Tuning a minibinder against a putative pre-16S rRNA nuclease

The starting design is a 71-residue minibinder that rests its first and third helices against a bacterial protein, a putative pre-16S rRNA nuclease.

Target sequence: MRILALDHGTRRVGVAVSDEMKMIASPLEYIPAEPFADFLLRLEEILREKEVELILIGMPRNMDGSYGPATLKVQEFVAALKETIAIPIKTLDERLTTVQAQKFLIQGNVRRDKRKEKVDKTAAAILLQSYLDSAGAS

Starting binder: QGISLADLVDLVVREMKKQGPKFTRKSLAKIMKKYKGNFTSPYFMHMFKVLERRLRRYLRRFRRRLRRRNQ

A model of the two together, with the target as the first chain:
Amino acid sequence: MRILALDHGTRRVGVAVSDEMKMIASPLEYIPAEPFADFLLRLEEILREKEVELILIGMPRNMDGSYGPATLKVQEFVAALKETIAIPIKTLDERLTTVQAQKFLIQGNVRRDKRKEKVDKTAAAILLQSYLDSAGAS
Amino acid sequence: QGISLADLVDLVVREMKKQGPKFTRKSLAKIMKKYKGNFTSPYFMHMFKVLERRLRRYLRRFRRRLRRRNQ
């Protein structure tokens, strides 16, 4: 069984999943956030196909750590999912994972332009990978 | 569309179980070398190295279990 992460956005939701041994996170796809019913249908297909046992959702914060409007949107999203999805849902603080990933990409700088693209593509995977690293000794 | 890092792990673990004692550290290195070119960004190159380390650790545990069953 696998772990799945969601990176909630107003237009689209980023999806990443782990392998069965929970070693690595990989980006899977983006799902349009609206209509919510269509999003749920696609999410439920993925949850079945990947045999997901846990859903992680990133919780955004302002740069100073305070809650903002994006936090409230994510809380509403989580509440709506829990009405339909039986799989356990856990929320994670995005600040801790984003900083480490950005520092790592800067240190590996051979192609600066590609770094920006990869961060956008892997936000859900970065969140999931951080969880996998902290939950298990590598 | 290529193979994801998660798909690569699942493939390697499947091959380990299929080949049993014949799957060695050299077997792992050969598979990882074959797919390394699919992951060229700095982020994925880092994650590829992390993955190799974790698969080597898993391989050591897997081979230890096989020796215990054969004894």

On helix 1, L5, A6 and V9 sit around the target's D19, I24 and S26, while D10 forms a salt bridge with its R2. Helix 3 lays M47, L51, L55 and Y58 along the target's greasy M21, M23 and I24. Its Y43, F44 and H46 meet target L105, P27 and F104, and R54 pairs with target D133. Every structure and binding effect here is computed, not measured. Each step mutates the current lead, the best design so far.

Could D10R with R54Y weaken the interaction? Yes, predicted binding falls sharply. The mutations remove the charges that pair with target R2 and D133, and no reliable pose emerges. Lost salt bridges are a plausible cause, though neither mutation is tested alone.

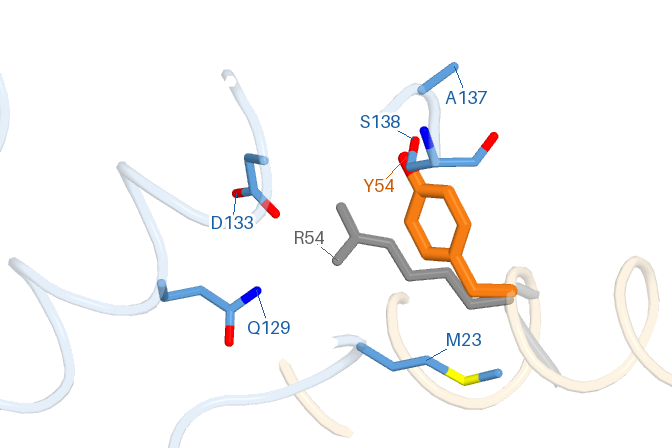
R54Y overlaid on the earlier pose, with the old side chain gray, the new one orange, and target residues including M23 and D133 blue. Dashes in these pictures mark polar contacts in a single prediction; a bond that most other predictions lack is treated as absent in the text.

Does L51D leave the target bound more firmly? No, far less firmly in the prediction, with no dependable pose. L51 lies against target M23 and I24, where burying a charged aspartate is probably costly.

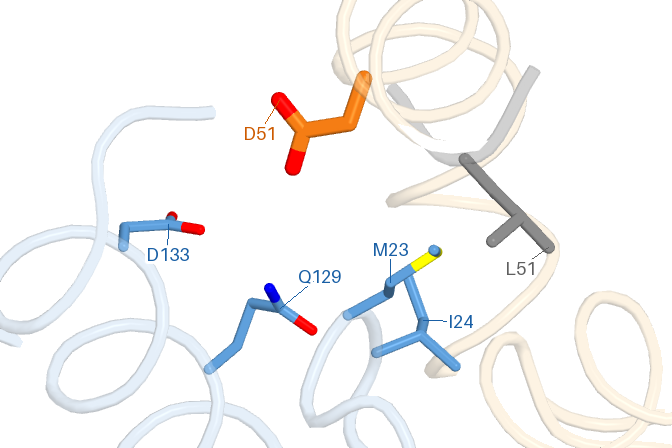
L51D overlaid on the earlier pose near target M23 and I24.

Does L51E hurt binding? Yes, it is predicted to hurt badly, and the binder's placement is again uncertain. Glutamate reaches farther than aspartate but brings the same charge to the same nonpolar patch.

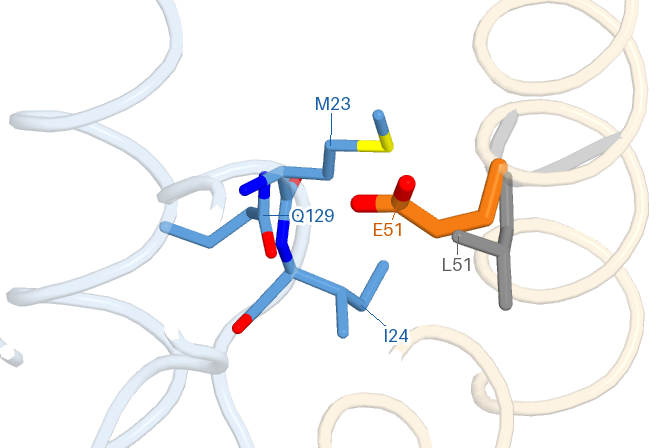
L51E overlaid on the earlier pose near target M23, I24 and Q129.

In what direction, if any, does Y58L move binding? Predicted binding stays about level, so the start remains the current lead. Leucine covers target M21 and M23 as tyrosine does, suggesting that the ring and hydroxyl are dispensable.

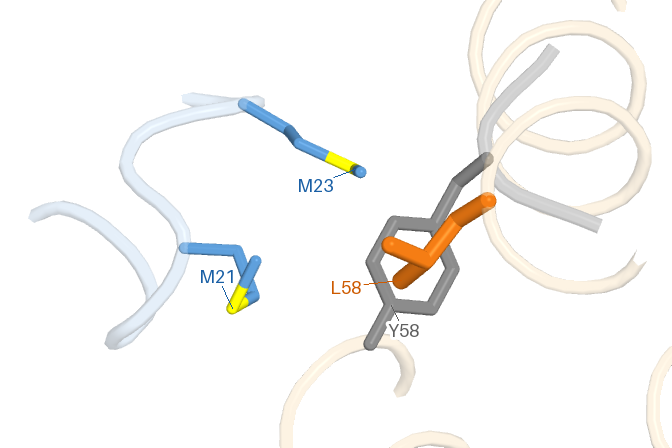
Y58L beside target M21 and M23.

True or false: L5F with L51Q binds less tightly than the current lead. False; modelled binding is roughly equal, and neither is kept. F5 gives up leucine's hold on target I24 and only grazes S26. In a shifted pose, Q51 trades nonpolar packing for hydrogen bonds to target S26 and the A25 backbone, which may offset the losses.

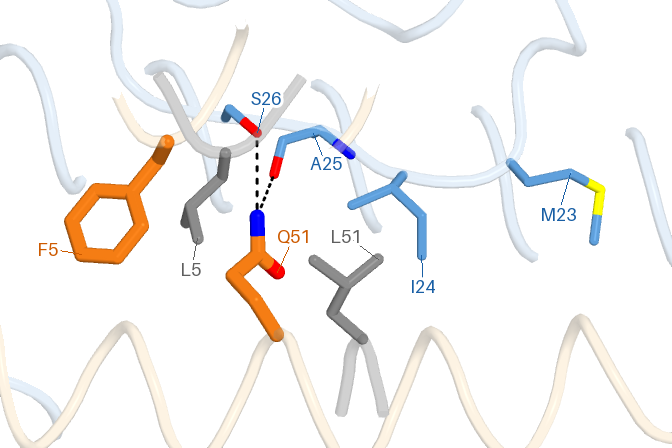
L51Q and L5F with target M23, I24, A25 and S26.

True or false: S41W with R54E boosts affinity. False; predicted affinity plunges, leaving no trustworthy pose. Binder S41 sits in a loop without a lasting target contact, whereas R54 touches target M23 and pairs with D133. Reversing that charge is the likelier culprit, though the tryptophan may contribute.

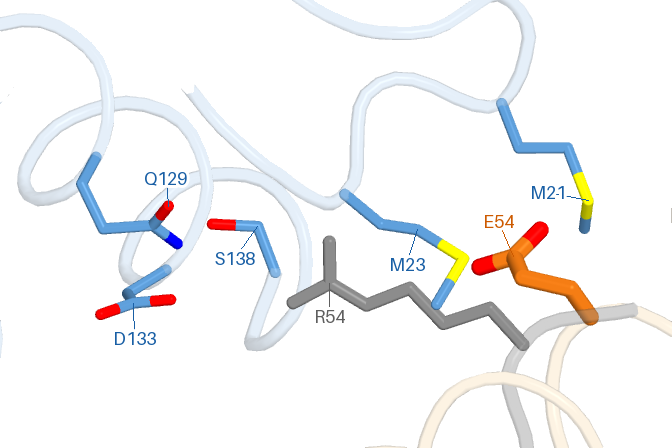
R54E with target M23, Q129 and D133.

Could H46Y with L55V weaken the interaction? Unlikely; the pair is predicted to strengthen it, and this becomes the current lead. Y46 keeps histidine's contact with target F104, while the shorter V55 loses steady contact with target M23. The pose shifts, bringing binder V13 against target D19 and binder M16 against target M21, while binder A6 loosens. Tyrosine may suit its aromatic neighbor better, but the credit belongs to the pair.

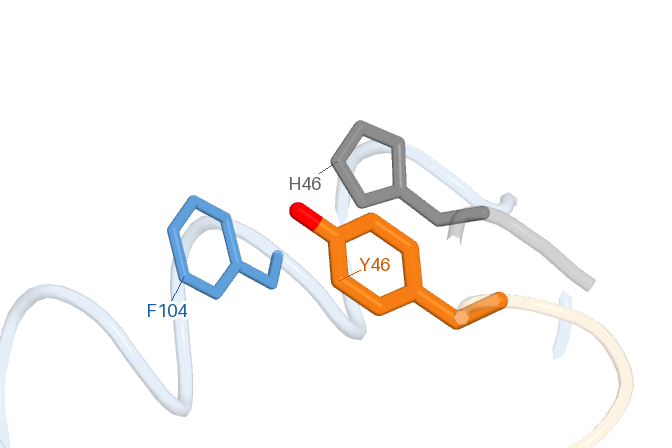
H46Y beside target F104.

Does L51Q alone leave the target bound more firmly? No, much less firmly by prediction. Leucine's packing on target I24 gives way to an unresolved pose. The earlier tolerance of glutamine may have depended on F5, or on the original residues at binder positions 46 and 55.

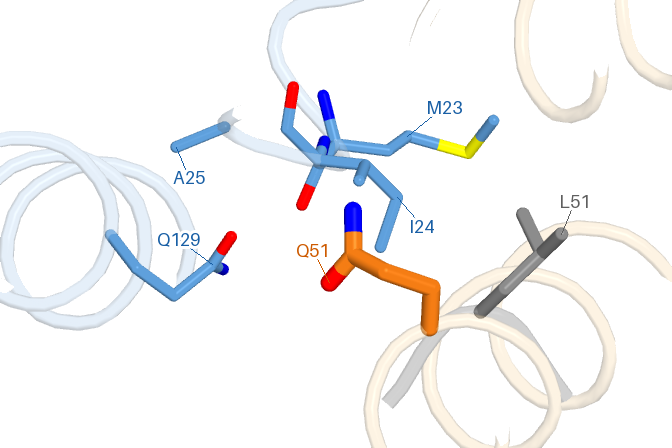
L51Q overlaid on the earlier pose near target M23, I24 and A25.

Does A6T hurt binding? Yes, predicted binding weakens. A6 only brushes target S26, and the larger threonine skims V17, S26, P27, L28 and K50 of the target without settling on them. Binder K49 even gains a hydrogen bond to the target's Q107 backbone, so the contacts do not readily explain the loss.

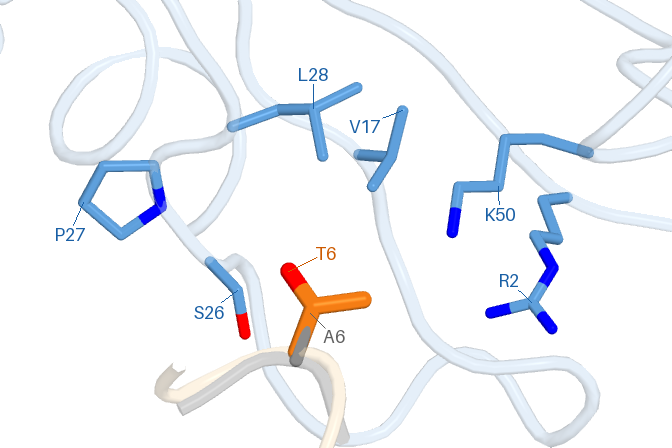
A6T among target V17, S26, P27, L28 and K50.

Which way, if any, does R54K move binding? Upward, says the prediction, and it joins the current lead. Lysine keeps the salt bridge to target D133 and the packing on M23, while its hydrogen bond moves from the target's K22 backbone to that of M23. Binder A6 regains its backbone hydrogen bond with target S26. The smaller charged group may simply fit better.

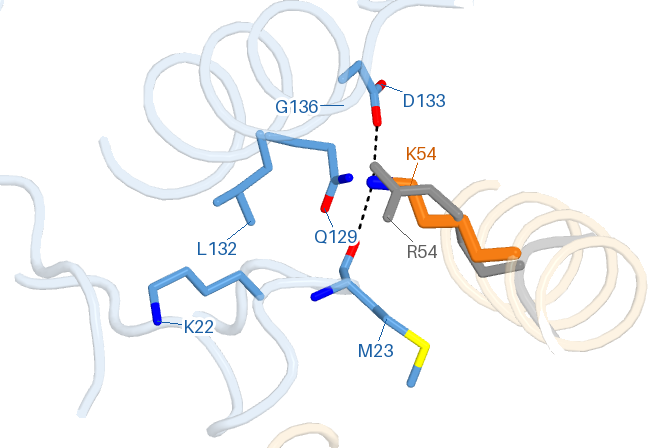
R54K with target K22, M23 and D133.

True or false: Y43T binds less tightly than the current lead. True, far less tightly in the model, with no clear pose. Y43 spans target P27, T122, A125 and I126 and hydrogen-bonds to the target's A25 backbone. Threonine keeps a hydroxyl but is probably too short for either job.

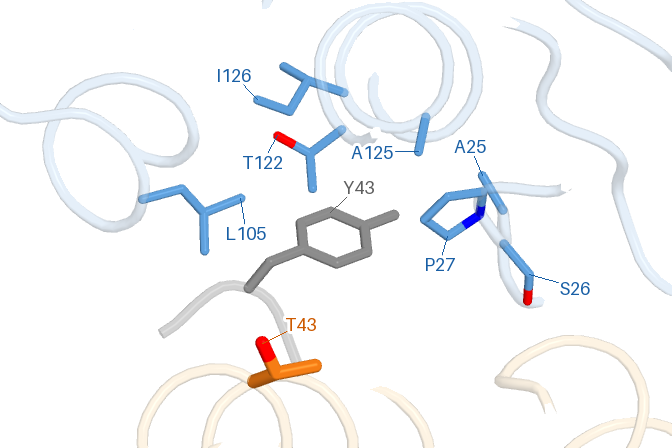
Y43T overlaid on the earlier pose near target A25, P27, T122, A125 and I126.

True or false: V13Y boosts affinity. False; computed affinity drops steeply, and no convincing pose remains. V13 nestles against target D19 and M21, where a bulky ring may crowd helix 1 away.

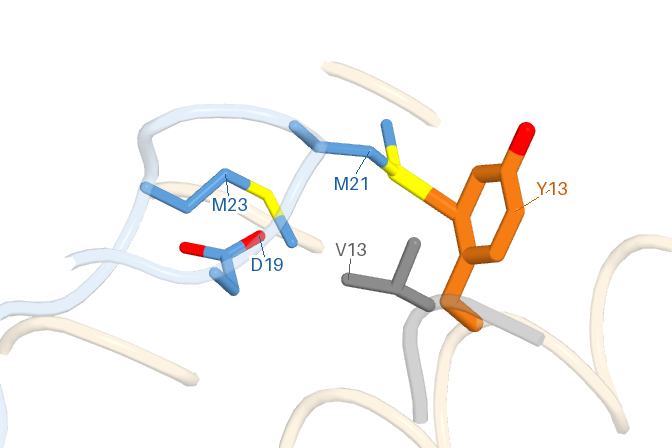
V13Y beside target D19, M21 and M23.

Could Y46W with K54I weaken the interaction? Yes, a large loss is predicted, with no settled pose. Isoleucine cannot replace lysine's salt bridge to target D133, and tryptophan adds bulk where Y46 meets target F104. Either or both could be responsible.

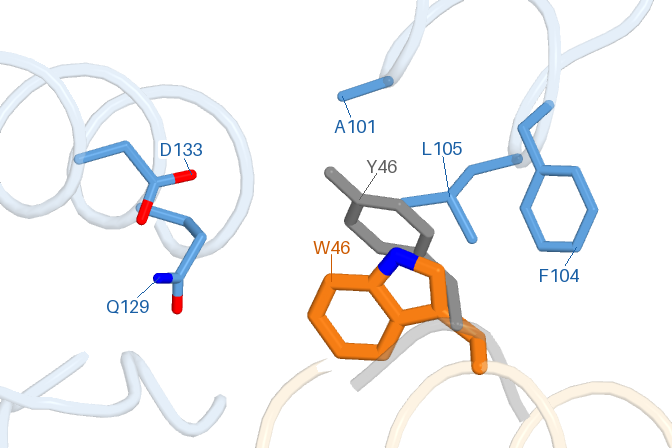
Y46W overlaid on the earlier pose near target A101, F104 and L105.

Does L51M leave the target bound more firmly? No, the modelled hold is weaker. In the current lead, leucine touches both target M23 and I24, while methionine keeps only I24. Binder K17 picks up target M21, but A6 loses its hydrogen bond to target S26. Leucine's branched shape seems to matter along with its greasiness.

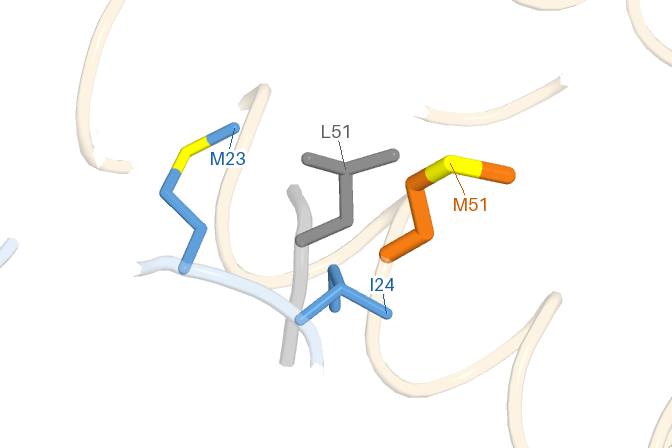
L51M beside target M23 and I24.

Does S41L with R61E hurt binding? Yes, severely in the prediction, and the pose becomes uncertain. S41 has no stable partner and R61 only grazes target S138, so the contacts leave this result unexplained.

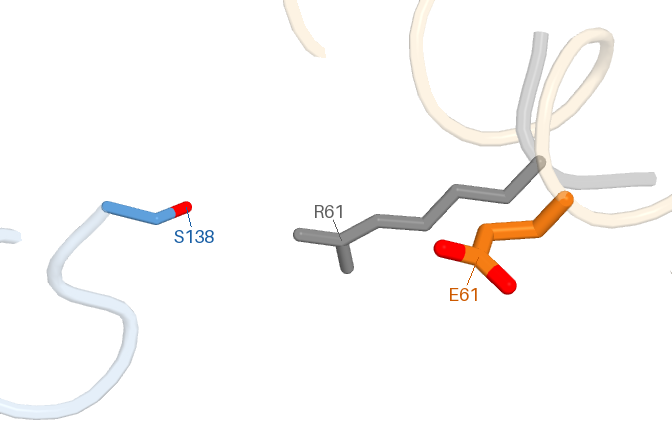
R61E overlaid on the earlier pose near target S138.

In what direction, if any, does Y46F with E52Y move binding? Predicted binding goes far downward. F46 still meets target F104 and adds Q107, while binder position 52 makes no steady contact before or after. The lost hydroxyl or lost charge could matter, but the contacts offer no clear cause.

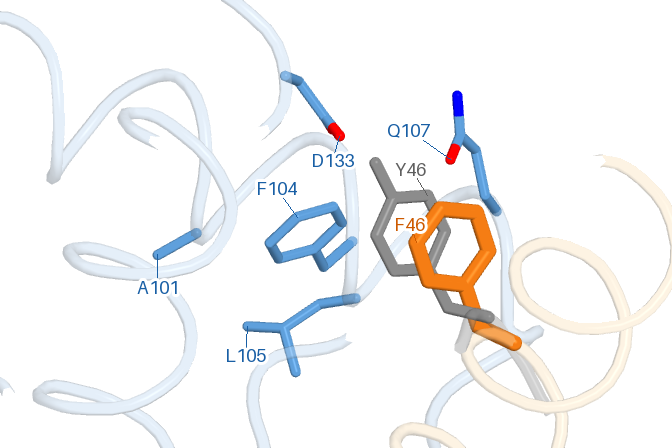
Y46F with target F104 and Q107.

True or false: V9H with D10M binds less tightly than the current lead. True; it is predicted to bind far less tightly, without a reliable pose. Histidine puts a larger, polar ring where V9 meets target D19 and I24, and methionine cannot keep the salt bridge to target R2. Their effects cannot be separated here.

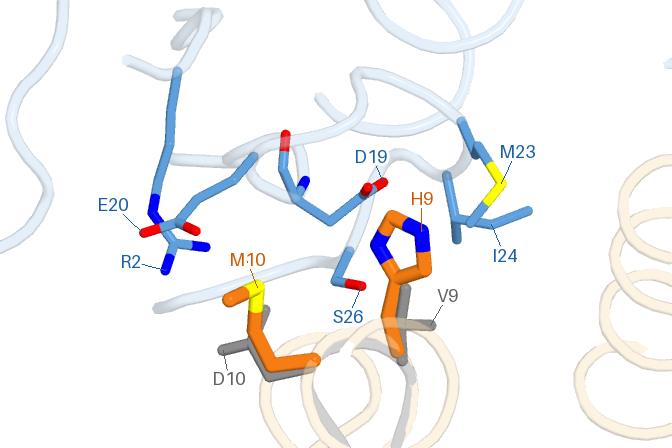
V9H and D10M overlaid on the earlier pose near target R2, D19 and I24.

True or false: V9S with P42A boosts affinity. False; expected affinity falls a long way, and the placement is unresolved. V9 rests on target D19 and I24, while P42, at the start of helix 3, only brushes target F104. This pair alone cannot show which change does the damage.

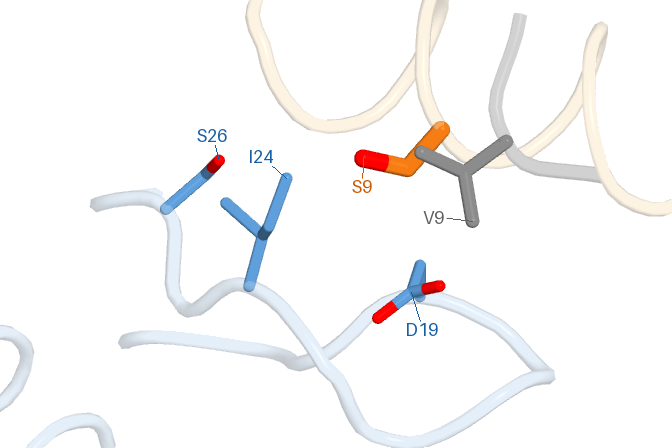
V9S with target D19, I24 and S26.

Could V9S alone weaken the interaction? Unlikely; it is predicted to strengthen it greatly, and it is kept. Serine stays against target D19 and adds a hydrogen bond to it, plausibly a better match for a carboxylate than valine's methyl groups. The pose shifts: binder L5 regains a backbone hydrogen bond with target S26, and binder A6 returns to target D19 as V13 leaves it. This implicates P42A in the previous loss, perhaps because proline shapes the start of helix 3.

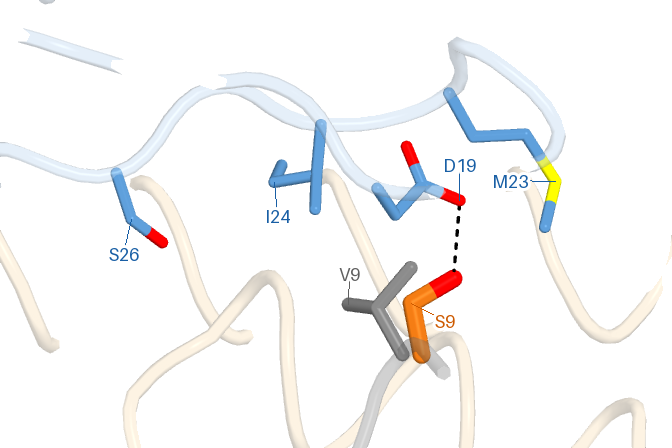
V9S with target D19, M23, I24 and S26.

The best design overall carries V9S, H46Y, R54K and L55V, and is predicted to bind far better than the start, with a well-defined interface.

Final binder: QGISLADLSDLVVREMKKQGPKFTRKSLAKIMKKYKGNFTSPYFMYMFKVLERKVRRYLRRFRRRLRRRNQ

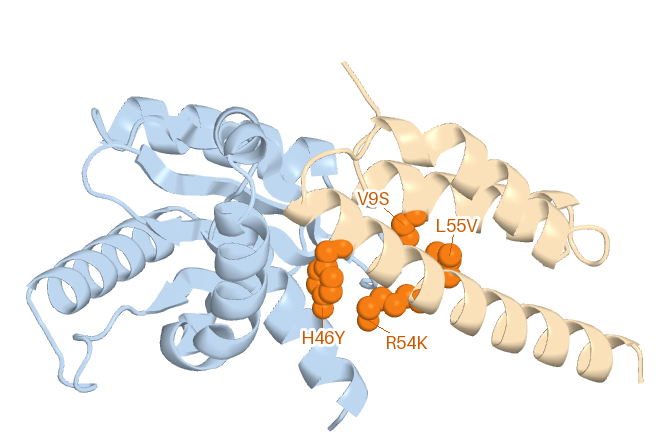
The final complex, with the target pale blue, the binder pale orange, and the side chains changed by V9S, H46Y, R54K and L55V as orange spheres.

On helix 1, the predictions favor compact side chains facing the target's acidic loop: alanine at 6, a hydrogen-bonding serine at 9 and valine at 13. The backbones of L5 and A6 engage target S26, and D10 pairs with target R2.

On helix 3, they favor proline at 42, a large aromatic residue at 43, leucine at 51 against target I24, and a positive charge at 54, preferably lysine, opposite target D133. F44 and M47 add nonpolar packing, and either tyrosine or leucine at 58 covers the target's methionines. Y46 and V55 are supported only as a pair. The predictions argue against charge at 51, extra bulk at 6 or 13, and a short side chain at 43. They also disfavor giving up either salt bridge, although that evidence comes only from paired mutations.